# Side-chain swaps in a nanobody against an ACB domain-containing protein

The target was an ACB domain-containing protein from leotiomyceta: MVAQSAEFTKATEESKKLKSKPNNDQLLKLYALYKIGTGEDFSKATAPGMFDMTGKAKYNAWKAEVEKGTKPEDAQKEYVKFVEELKSSLGFNA

The starting nanobody, numbered sequentially along its chain, was: EVQLLESGGGLVQPGGSLRLSCAASGRISSDFAMAWFRQAPGKERELVSEILSSGKAGYADSVKGRFTISRDNSKNTLYLQMNSLKPEDTAVYYCNADDLLHPGFGDYWGQGTLVTVSS

Predicted structure:
Amino acid sequence: MVAQSAEFTKATEESKKLKSKPNNDQLLKLYALYKIGTGEDFSKATAPGMFDMTGKAKYNAWKAEVEKGTKPEDAQKEYVKFVEELKSSLGFNA
Amino acid sequence: EVQLLESGGGLVQPGGSLRLSCAASGRISSDFAMAWFRQAPGKERELVSEILSSGKAGYADSVKGRFTISRDNSKNTLYLQMNSLKPEDTAVYYCNADDLLHPGFGDYWGQGTLVTVSS
Repeated sequence: MVAQSAEFTKATEESKKLKSKPNNDQLLKLYALYKIGTGEDFSKATAPGMFDMTGKAKYNAWKAEVEKGTKPEDAQKEYVKFVEELKSSLGFNA
Repeated sequence: EVQLLESGGGLVQPGGSLRLSCAASGRISSDFAMAWFRQAPGKERELVSEILSSGKAGYADSVKGRFTISRDNSKNTLYLQMNSLKPEDTAVYYCNADDLLHPGFGDYWGQGTLVTVSS
């Protein structure tokens, strides 16, 4: 079980307030970092998403981030950093 | 907050056509993917077709060549054109929107629209 930092919790809320919507690669990066940052266990992920395109994209993004060795605490920090970058590039509705 | 509302279901003869619509009321935080699922009596819900925000579409083998998914980005509306309908297509059809920004909060689902294909 992974405790979520205040900064991470704030970033997950702010990601919903971007003026322009992130593209698919940006969304998949946020998704993968969120799964790791909340401590979700990839070893228990099922791959029935191999028969659907969206499920496959999500599974592969999560798997790739796990394979980099990203730890939950670092995933939270990366999520926060990436949301700040998106706020700058896509705009933010405070 | 966000509601998905399906329409266009009904009773149709084998070989006939129907066009399903799904309108989103409210704001979806991300626009990653939308999909049609269906659930026939006594069976599990299954994916019928999906479309990414890029426009890339996928289909279950059982409907390839007969069904076409599309979306109207200006109206935030999802469509499913169903041609050459067969009795085995009888099901409640559900609209789904997949929002990646809060994966722990789940997908959005509609209430469903019934399609009955009967001679």

All structures and changes in binding were computed predictions, not laboratory measurements.

1. The first step was S30G/E50A/D98A. Binder S30 lay against target L27, E50 hydrogen-bonded to target M53 and T54, and D98 formed a salt bridge with target K58. In the prediction, the swaps appeared highly detrimental to binding, and the starting design remained the current lead. No reliable complex emerged, plausibly because alanine could replace neither carboxylate's polar bonds.

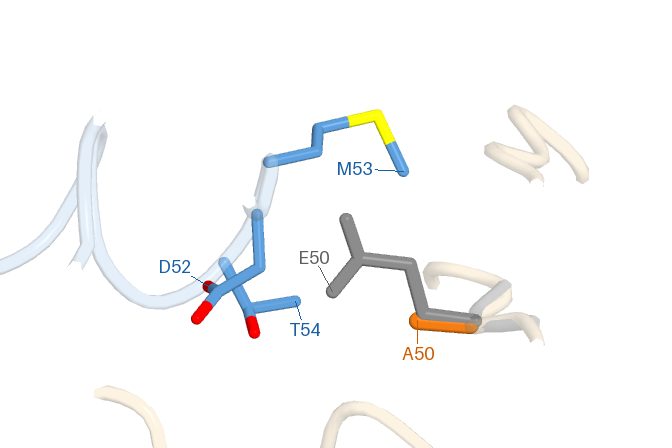
E50A, laid onto the earlier pose, with the old side chain gray, the new one orange, and target D52, M53 and T54 blue. Only one of the repeated predictions is pictured each time, with dashes for its possible hydrogen bonds; the text counts only contacts that most of the models share.

2. Before A33S/S54G/H102R, binder A33 rested on target T54, S54 grazed target N24, and H102 had no steady partner. The predicted effect on affinity was beneficial, and the variant became the current lead. S33 added a hydrogen bond to target T54, R102 met target K16 despite their like charges, and binder D31 gained a salt bridge to target K21. The small hydroxyl may have suited the neighboring threonine, though its contribution was not isolated.

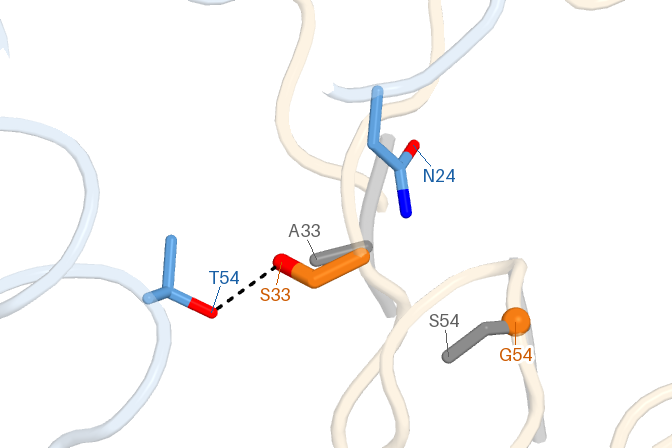
A33S and S54G with target N24 and T54.

3. G54R/L100I/L101D altered a glycine near target N24 and two CDR3 leucines: L100 contacted target L27, L28, Y31 and K58, and L101 contacted target S15, L27 and L30. Predicted binding was greatly weakened relative to the current lead. The binder could not be placed with confidence; putting aspartate against target leucines was probably costly, since a buried charge must shed water.

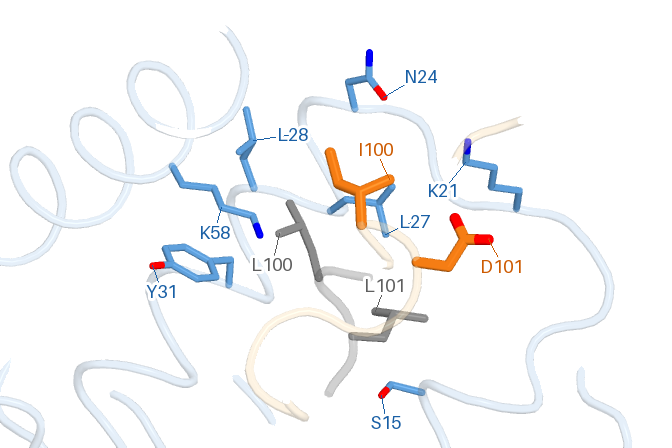
L100I and L101D with target S15, L27, L28, Y31 and K58.

4. G58A/L100V/L101F changed the same leucines, both touching target L27, and a glycine that brushed target M53. It was expected to make a far looser binder than the current lead. No dependable pose resulted. Both CDR3 replacements were hydrophobic, suggesting that shape mattered as well as greasiness.

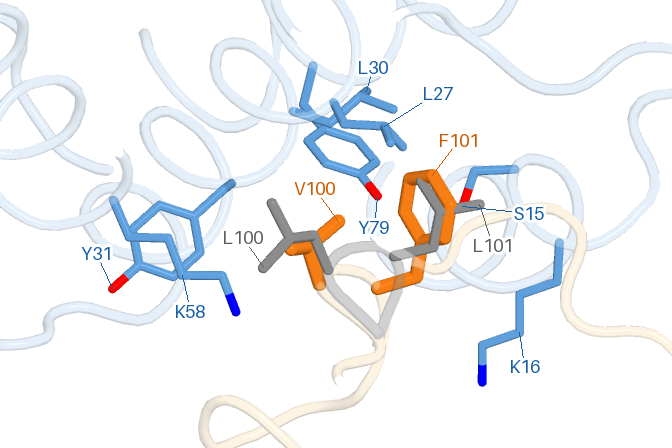
L100V and L101F with target S15, L27, L30, Y31 and K58.

5. Next came S29I/G54S. Binder S29 lightly touched target K16, K21 and P22, while G54 skimmed target N24. Relative to the current lead, computed affinity was sharply lowered. The binding geometry was left uncertain, and the faint original contacts did not explain so large a loss.

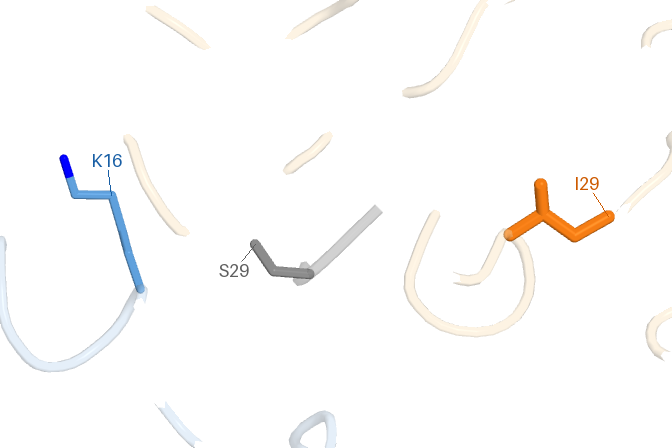
S29I, laid onto the earlier pose, beside target K16.

6. F32N/S53L/L101E involved all three binding loops. F32 sat against target N24, L28, T54 and A57, S53 hydrogen-bonded to target N24, and L101 met target S15, L27 and L30. In this variant, modelled recognition of the target was much poorer. No convincing complex formed, perhaps because two hydrophobic contact residues turned polar while a hydrogen-bonding hydroxyl disappeared.

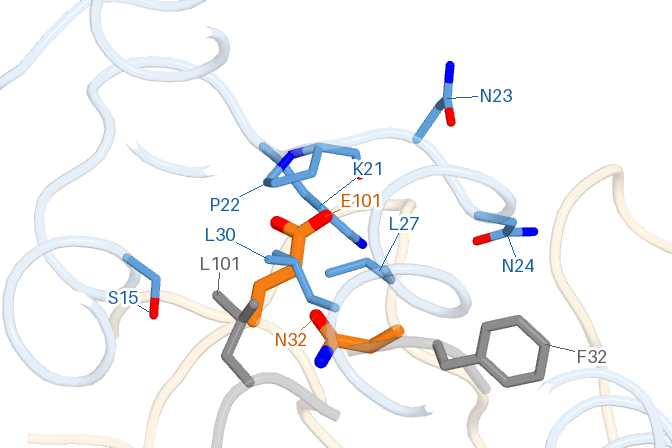
F32N and L101E, laid onto the earlier pose, with target S15, N24, L27 and L30.

7. Before S29G/Y59S/P103Y, binder S29 grazed target K16, K21 and P22, Y59 grazed target F51, and P103 lay against target Y31 and Y34. The swaps appeared detrimental to predicted binding. G29 had no steady contact, S59 stayed marginal, and Y103 retained only target Y34. The compact proline ring may have fitted the tyrosine pair better.

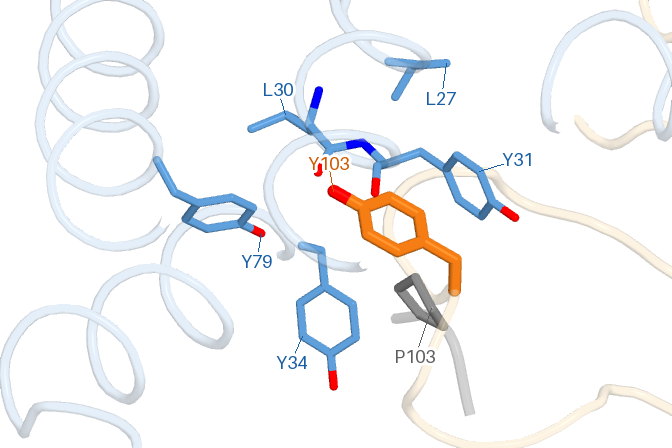
P103Y with target L30, Y31, Y34 and Y79.

8. S33R/L52Q replaced the serine bonded to target T54 and a leucine resting on target M53. The expected effect on affinity was strongly detrimental. No trustworthy placement was found. Arginine was possibly too long for the serine's space, and glutamine a poorer partner for the nonpolar methionine.

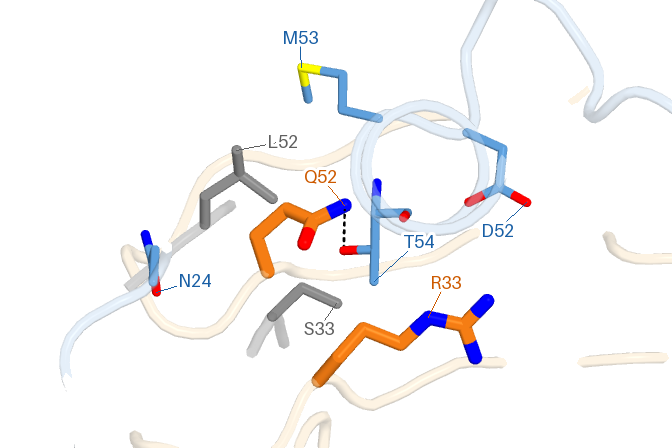
S33R and L52Q with target N24, D52, M53 and T54.

9. In I28W/E50I, the outgoing I28 scarcely reached target K21, whereas E50, close to the like-charged target D52, hydrogen-bonded to the target's M53 and T54 backbone and T54 side chain. Binding was predicted to be much weaker than the current lead's. The pose was unresolved. As in step 1, the glutamate's hydrogen bonds may have been worth more than relief from repulsion.

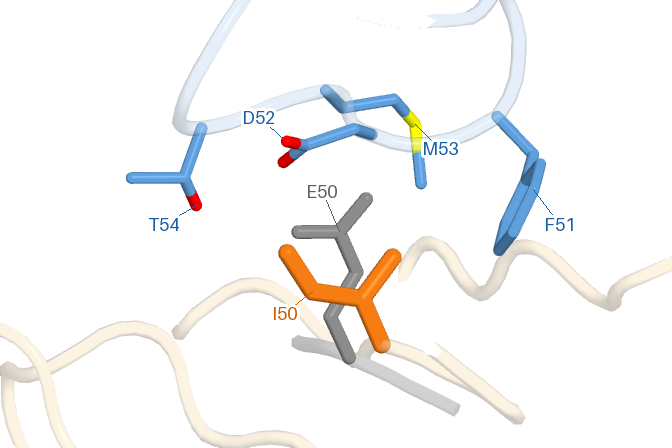
E50I with target F51, D52, M53 and T54.

10. F32Y/A57V/L100D changed binder F32 and L100, which shared target L28 as a partner, and binder A57, which brushed target M53. The model made this a far looser binder than the current lead. It yielded no reliable arrangement. Aspartate probably suited target L27 and L28 poorly, even with target K58 nearby.

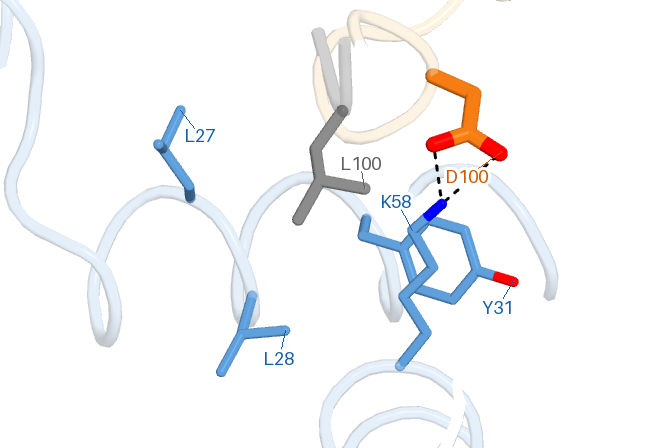
L100D with target L27, L28, Y31 and K58.

11. S29I/S30G/D31I rewrote part of CDR1. Both serines made only glancing contacts around target K21, while D31 held that lysine through a salt bridge and a backbone hydrogen bond. Predicted affinity was greatly raised, and the variant became the current lead. I29 settled against target K16 and L18, and the backbones of I29 and I31 both bonded to target K21; G30 remained peripheral. New packing and backbone bonding may have outweighed the lost salt bridge. However, S29I had accompanied a large loss in step 5, so any benefit apparently depended on the other swaps.

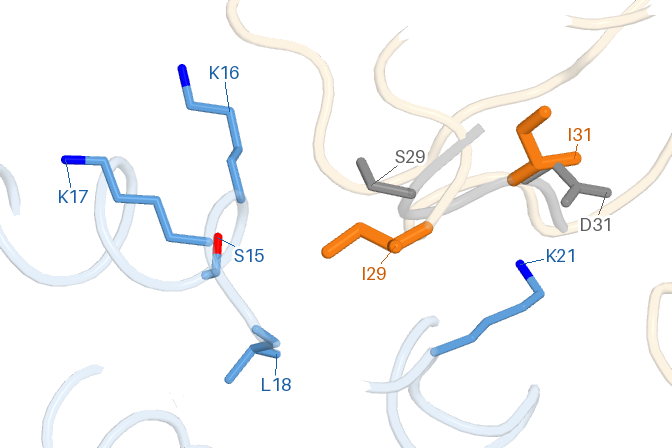
S29I and D31I with target K16, L18 and K21.

12. F32N/F105V exchanged two binder rings: F32 contacted target N24, L27, L28, T54 and A57, and F105 contacted target Y31 and Y34. In this variant, computed recognition of the target was poorer. N32 only skimmed the surface and V105 had no lasting contact, so the loss of nonpolar packing was a likely cause.

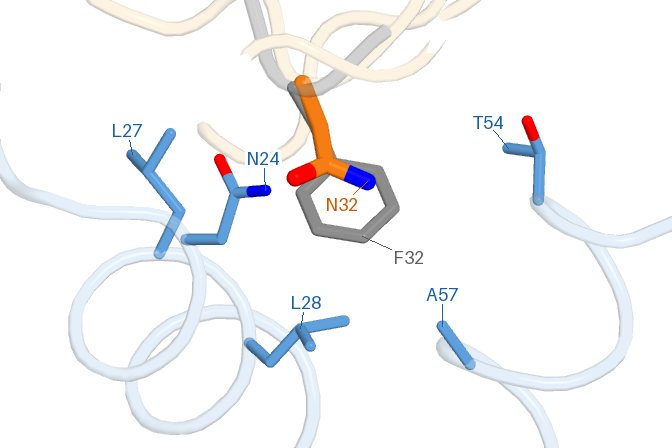
F32N with target N24, L27, L28, T54 and A57.

13. Before R27N/G104E, binder R27 leaned on target K16, and G104 hardly touched target Y34. The pair appeared beneficial to predicted binding and was carried into the current lead. N27 made backbone-mediated hydrogen bonds with target K16, and E104 hydrogen-bonded to target Y34. Binder F105 left target Y31 and Y34, while binder L101, R102 and P103 gained contacts. The new bonds, and less positive charge near a lysine-rich stretch, may both have helped.

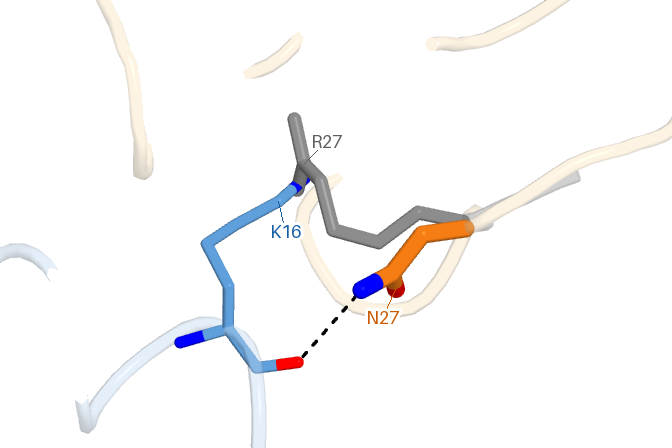
R27N beside target K16.

14. F32L/S33P altered adjacent binder residues, the ring lying on target N24, L28, T54 and A57 and the serine bonded to target T54. The modelled effect on affinity was severely detrimental. No credible pose remained. Leucine offers less surface than phenylalanine, and proline lacks the hydroxyl and restricts the backbone, so either could have unsettled the loop.

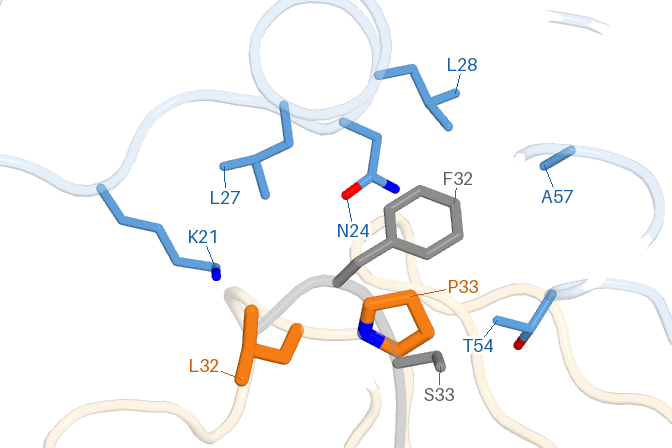
F32L and S33P, laid onto the earlier pose, with target N24, L28, T54 and A57.

15. F32Y/L100M/E104I replaced the two binder residues resting on target L28 and the glutamate bonded to target Y34. Computed binding was weakened relative to the current lead. Y32 kept the ring's partners and added target L27, M100 kept the leucine's partners, and I104 lay against target Y34 without a hydrogen bond. That missing bond, methionine's flexibility or the added hydroxyl might have been responsible.

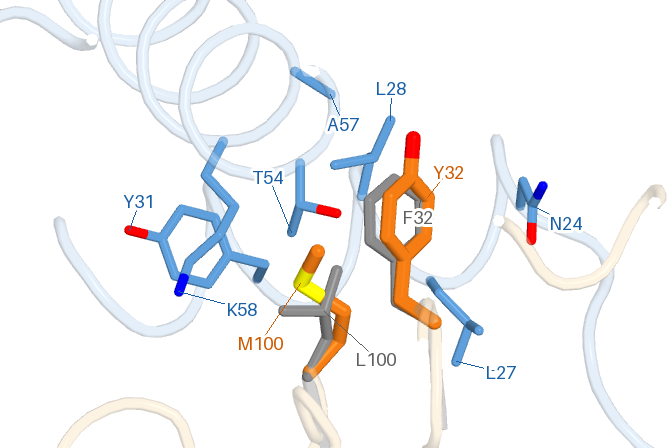
F32Y and L100M with target N24, L27, L28, Y31, T54 and K58.

16. Before I31M/A57S/L101F, the I31 backbone bonded to target K21, binder A57 grazed target M53, and L101 nestled among target S15, K16, L27 and L30. The swaps were predicted to give a much looser binder than the current lead. F101 now touched target P22 and L27, binder positions 29 and 31 lost their bonds to target K21, and I29 left target L18. The ring may have fitted the leucine's site poorly and disturbed CDR1.

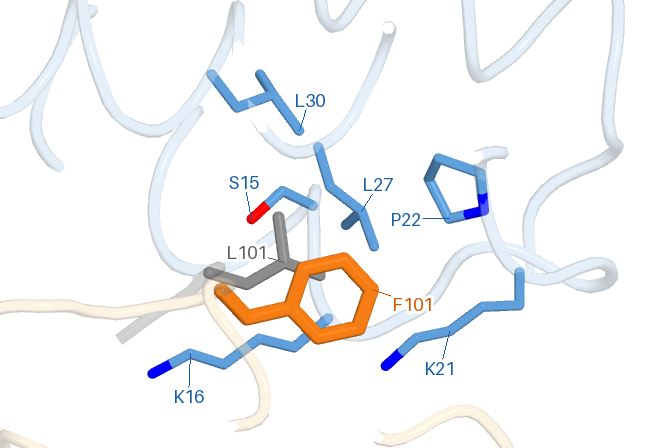
L101F with target S15, K16, P22, L27 and L30.

17. F32S/G58I/E104Y concerned the ring on target N24, L28, T54 and A57, the glycine near target M53, and the glutamate bonded to target Y34. Relative to the current lead, expected affinity was steeply lowered. S32 made only faint contacts and Y104 no steady ones, although I58 now pressed on target M53. That added packing apparently could not repay the lost ring and hydrogen bond.

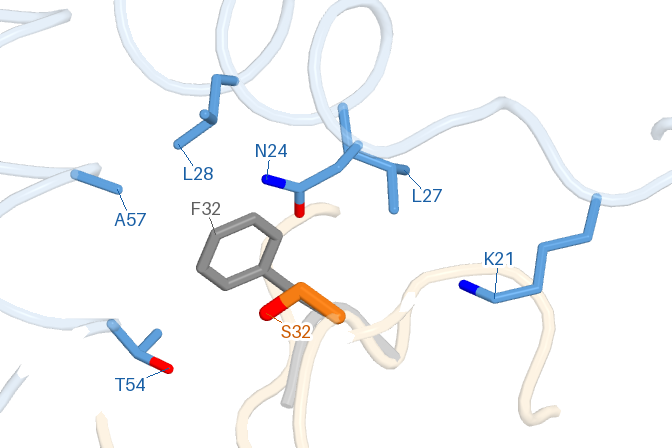
F32S with target N24, L27, L28, T54 and A57.

18. F32I/S33P/L101Y changed two CDR1 residues touching target T54 and the leucine adjoining target S15, K16, L27 and L30. In this variant, predicted recognition of the target was far poorer. The complex was too uncertain for contacts to be assigned. Proline at binder position 33 and a ring at 101 had each accompanied earlier losses, and may again have spoiled the fit.

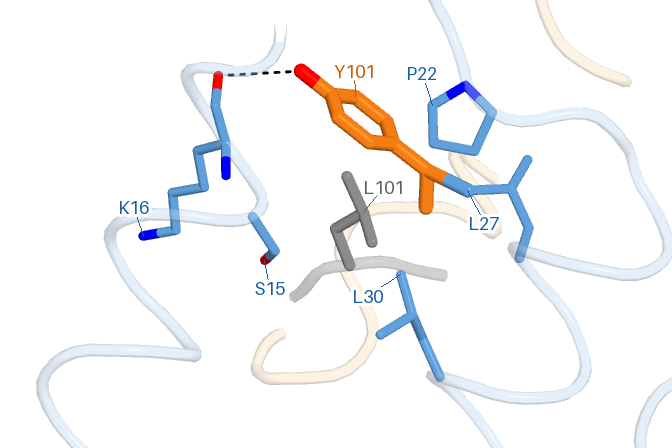
L101Y with target S15, K16, P22, L27 and L30.

19. Before I29G/G58N/L100F, binder I29 lay on target K16 and L18, G58 brushed target M53, and L100 met target L27, L28, Y31 and K58. The swaps appeared very detrimental to modelled binding. G29 kept only its backbone bond to target K21, N58 rested on target M53, and F100 added target T54, while binder L101 lost target L30. Lost isoleucine packing and crowding in CDR3 were plausible causes.

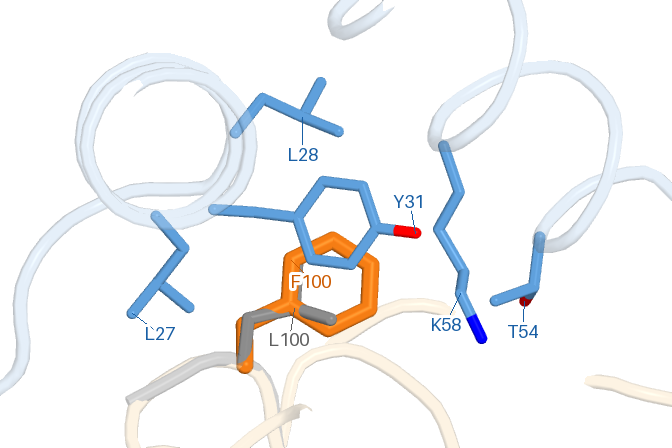
L100F with target L27, L28, Y31, T54 and K58.

The best design was the lead from step 13, R27N/S29I/S30G/D31I/A33S/S54G/H102R/G104E, which had a confidently modelled interface and was predicted to bind far better than the starting nanobody.

Its sequence was: EVQLLESGGGLVQPGGSLRLSCAASGNIIGIFSMAWFRQAPGKERELVSEILSGGKAGYADSVKGRFTISRDNSKNTLYLQMNSLKPEDTAVYYCNADDLLRPEFGDYWGQGTLVTVSS

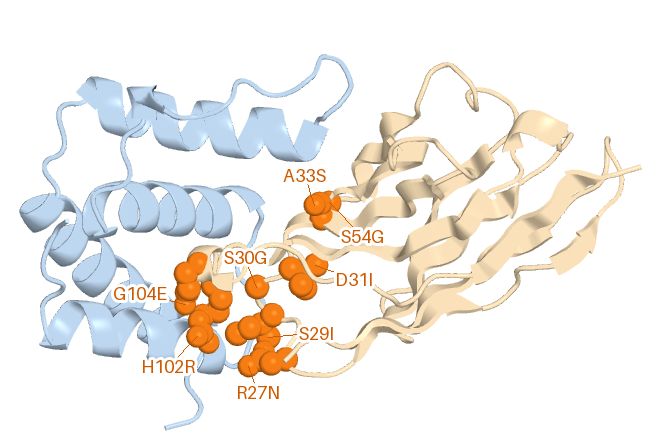
The final complex, with the target pale blue, the binder pale orange, and side chains that differ from the start as orange spheres.

The predictions favored a closely fitted hydrophobic center: binder F32 against target L28 and A57, and binder L100 and L101 around target L27, flanked by I29 on target K16 and L18, L52 on target M53, and P103 on target Y31 and Y34. Around it they favored specific polar partners: a small hydroxyl at binder position 33 and glutamate at 50 for target T54, aspartates at 98 and 99 for target K58 and K16 respectively, glutamate at 104 for target Y34, and CDR1 backbone bonds to target K16 and K21.

They disfavored variants with charged, aromatic or differently shaped residues at binder positions 100 and 101, replacements for F32, arginine or proline at 33, or a nonpolar residue at 50. Because every step combined swaps, these preferences were inferences from recurring patterns, with no single swap tested alone.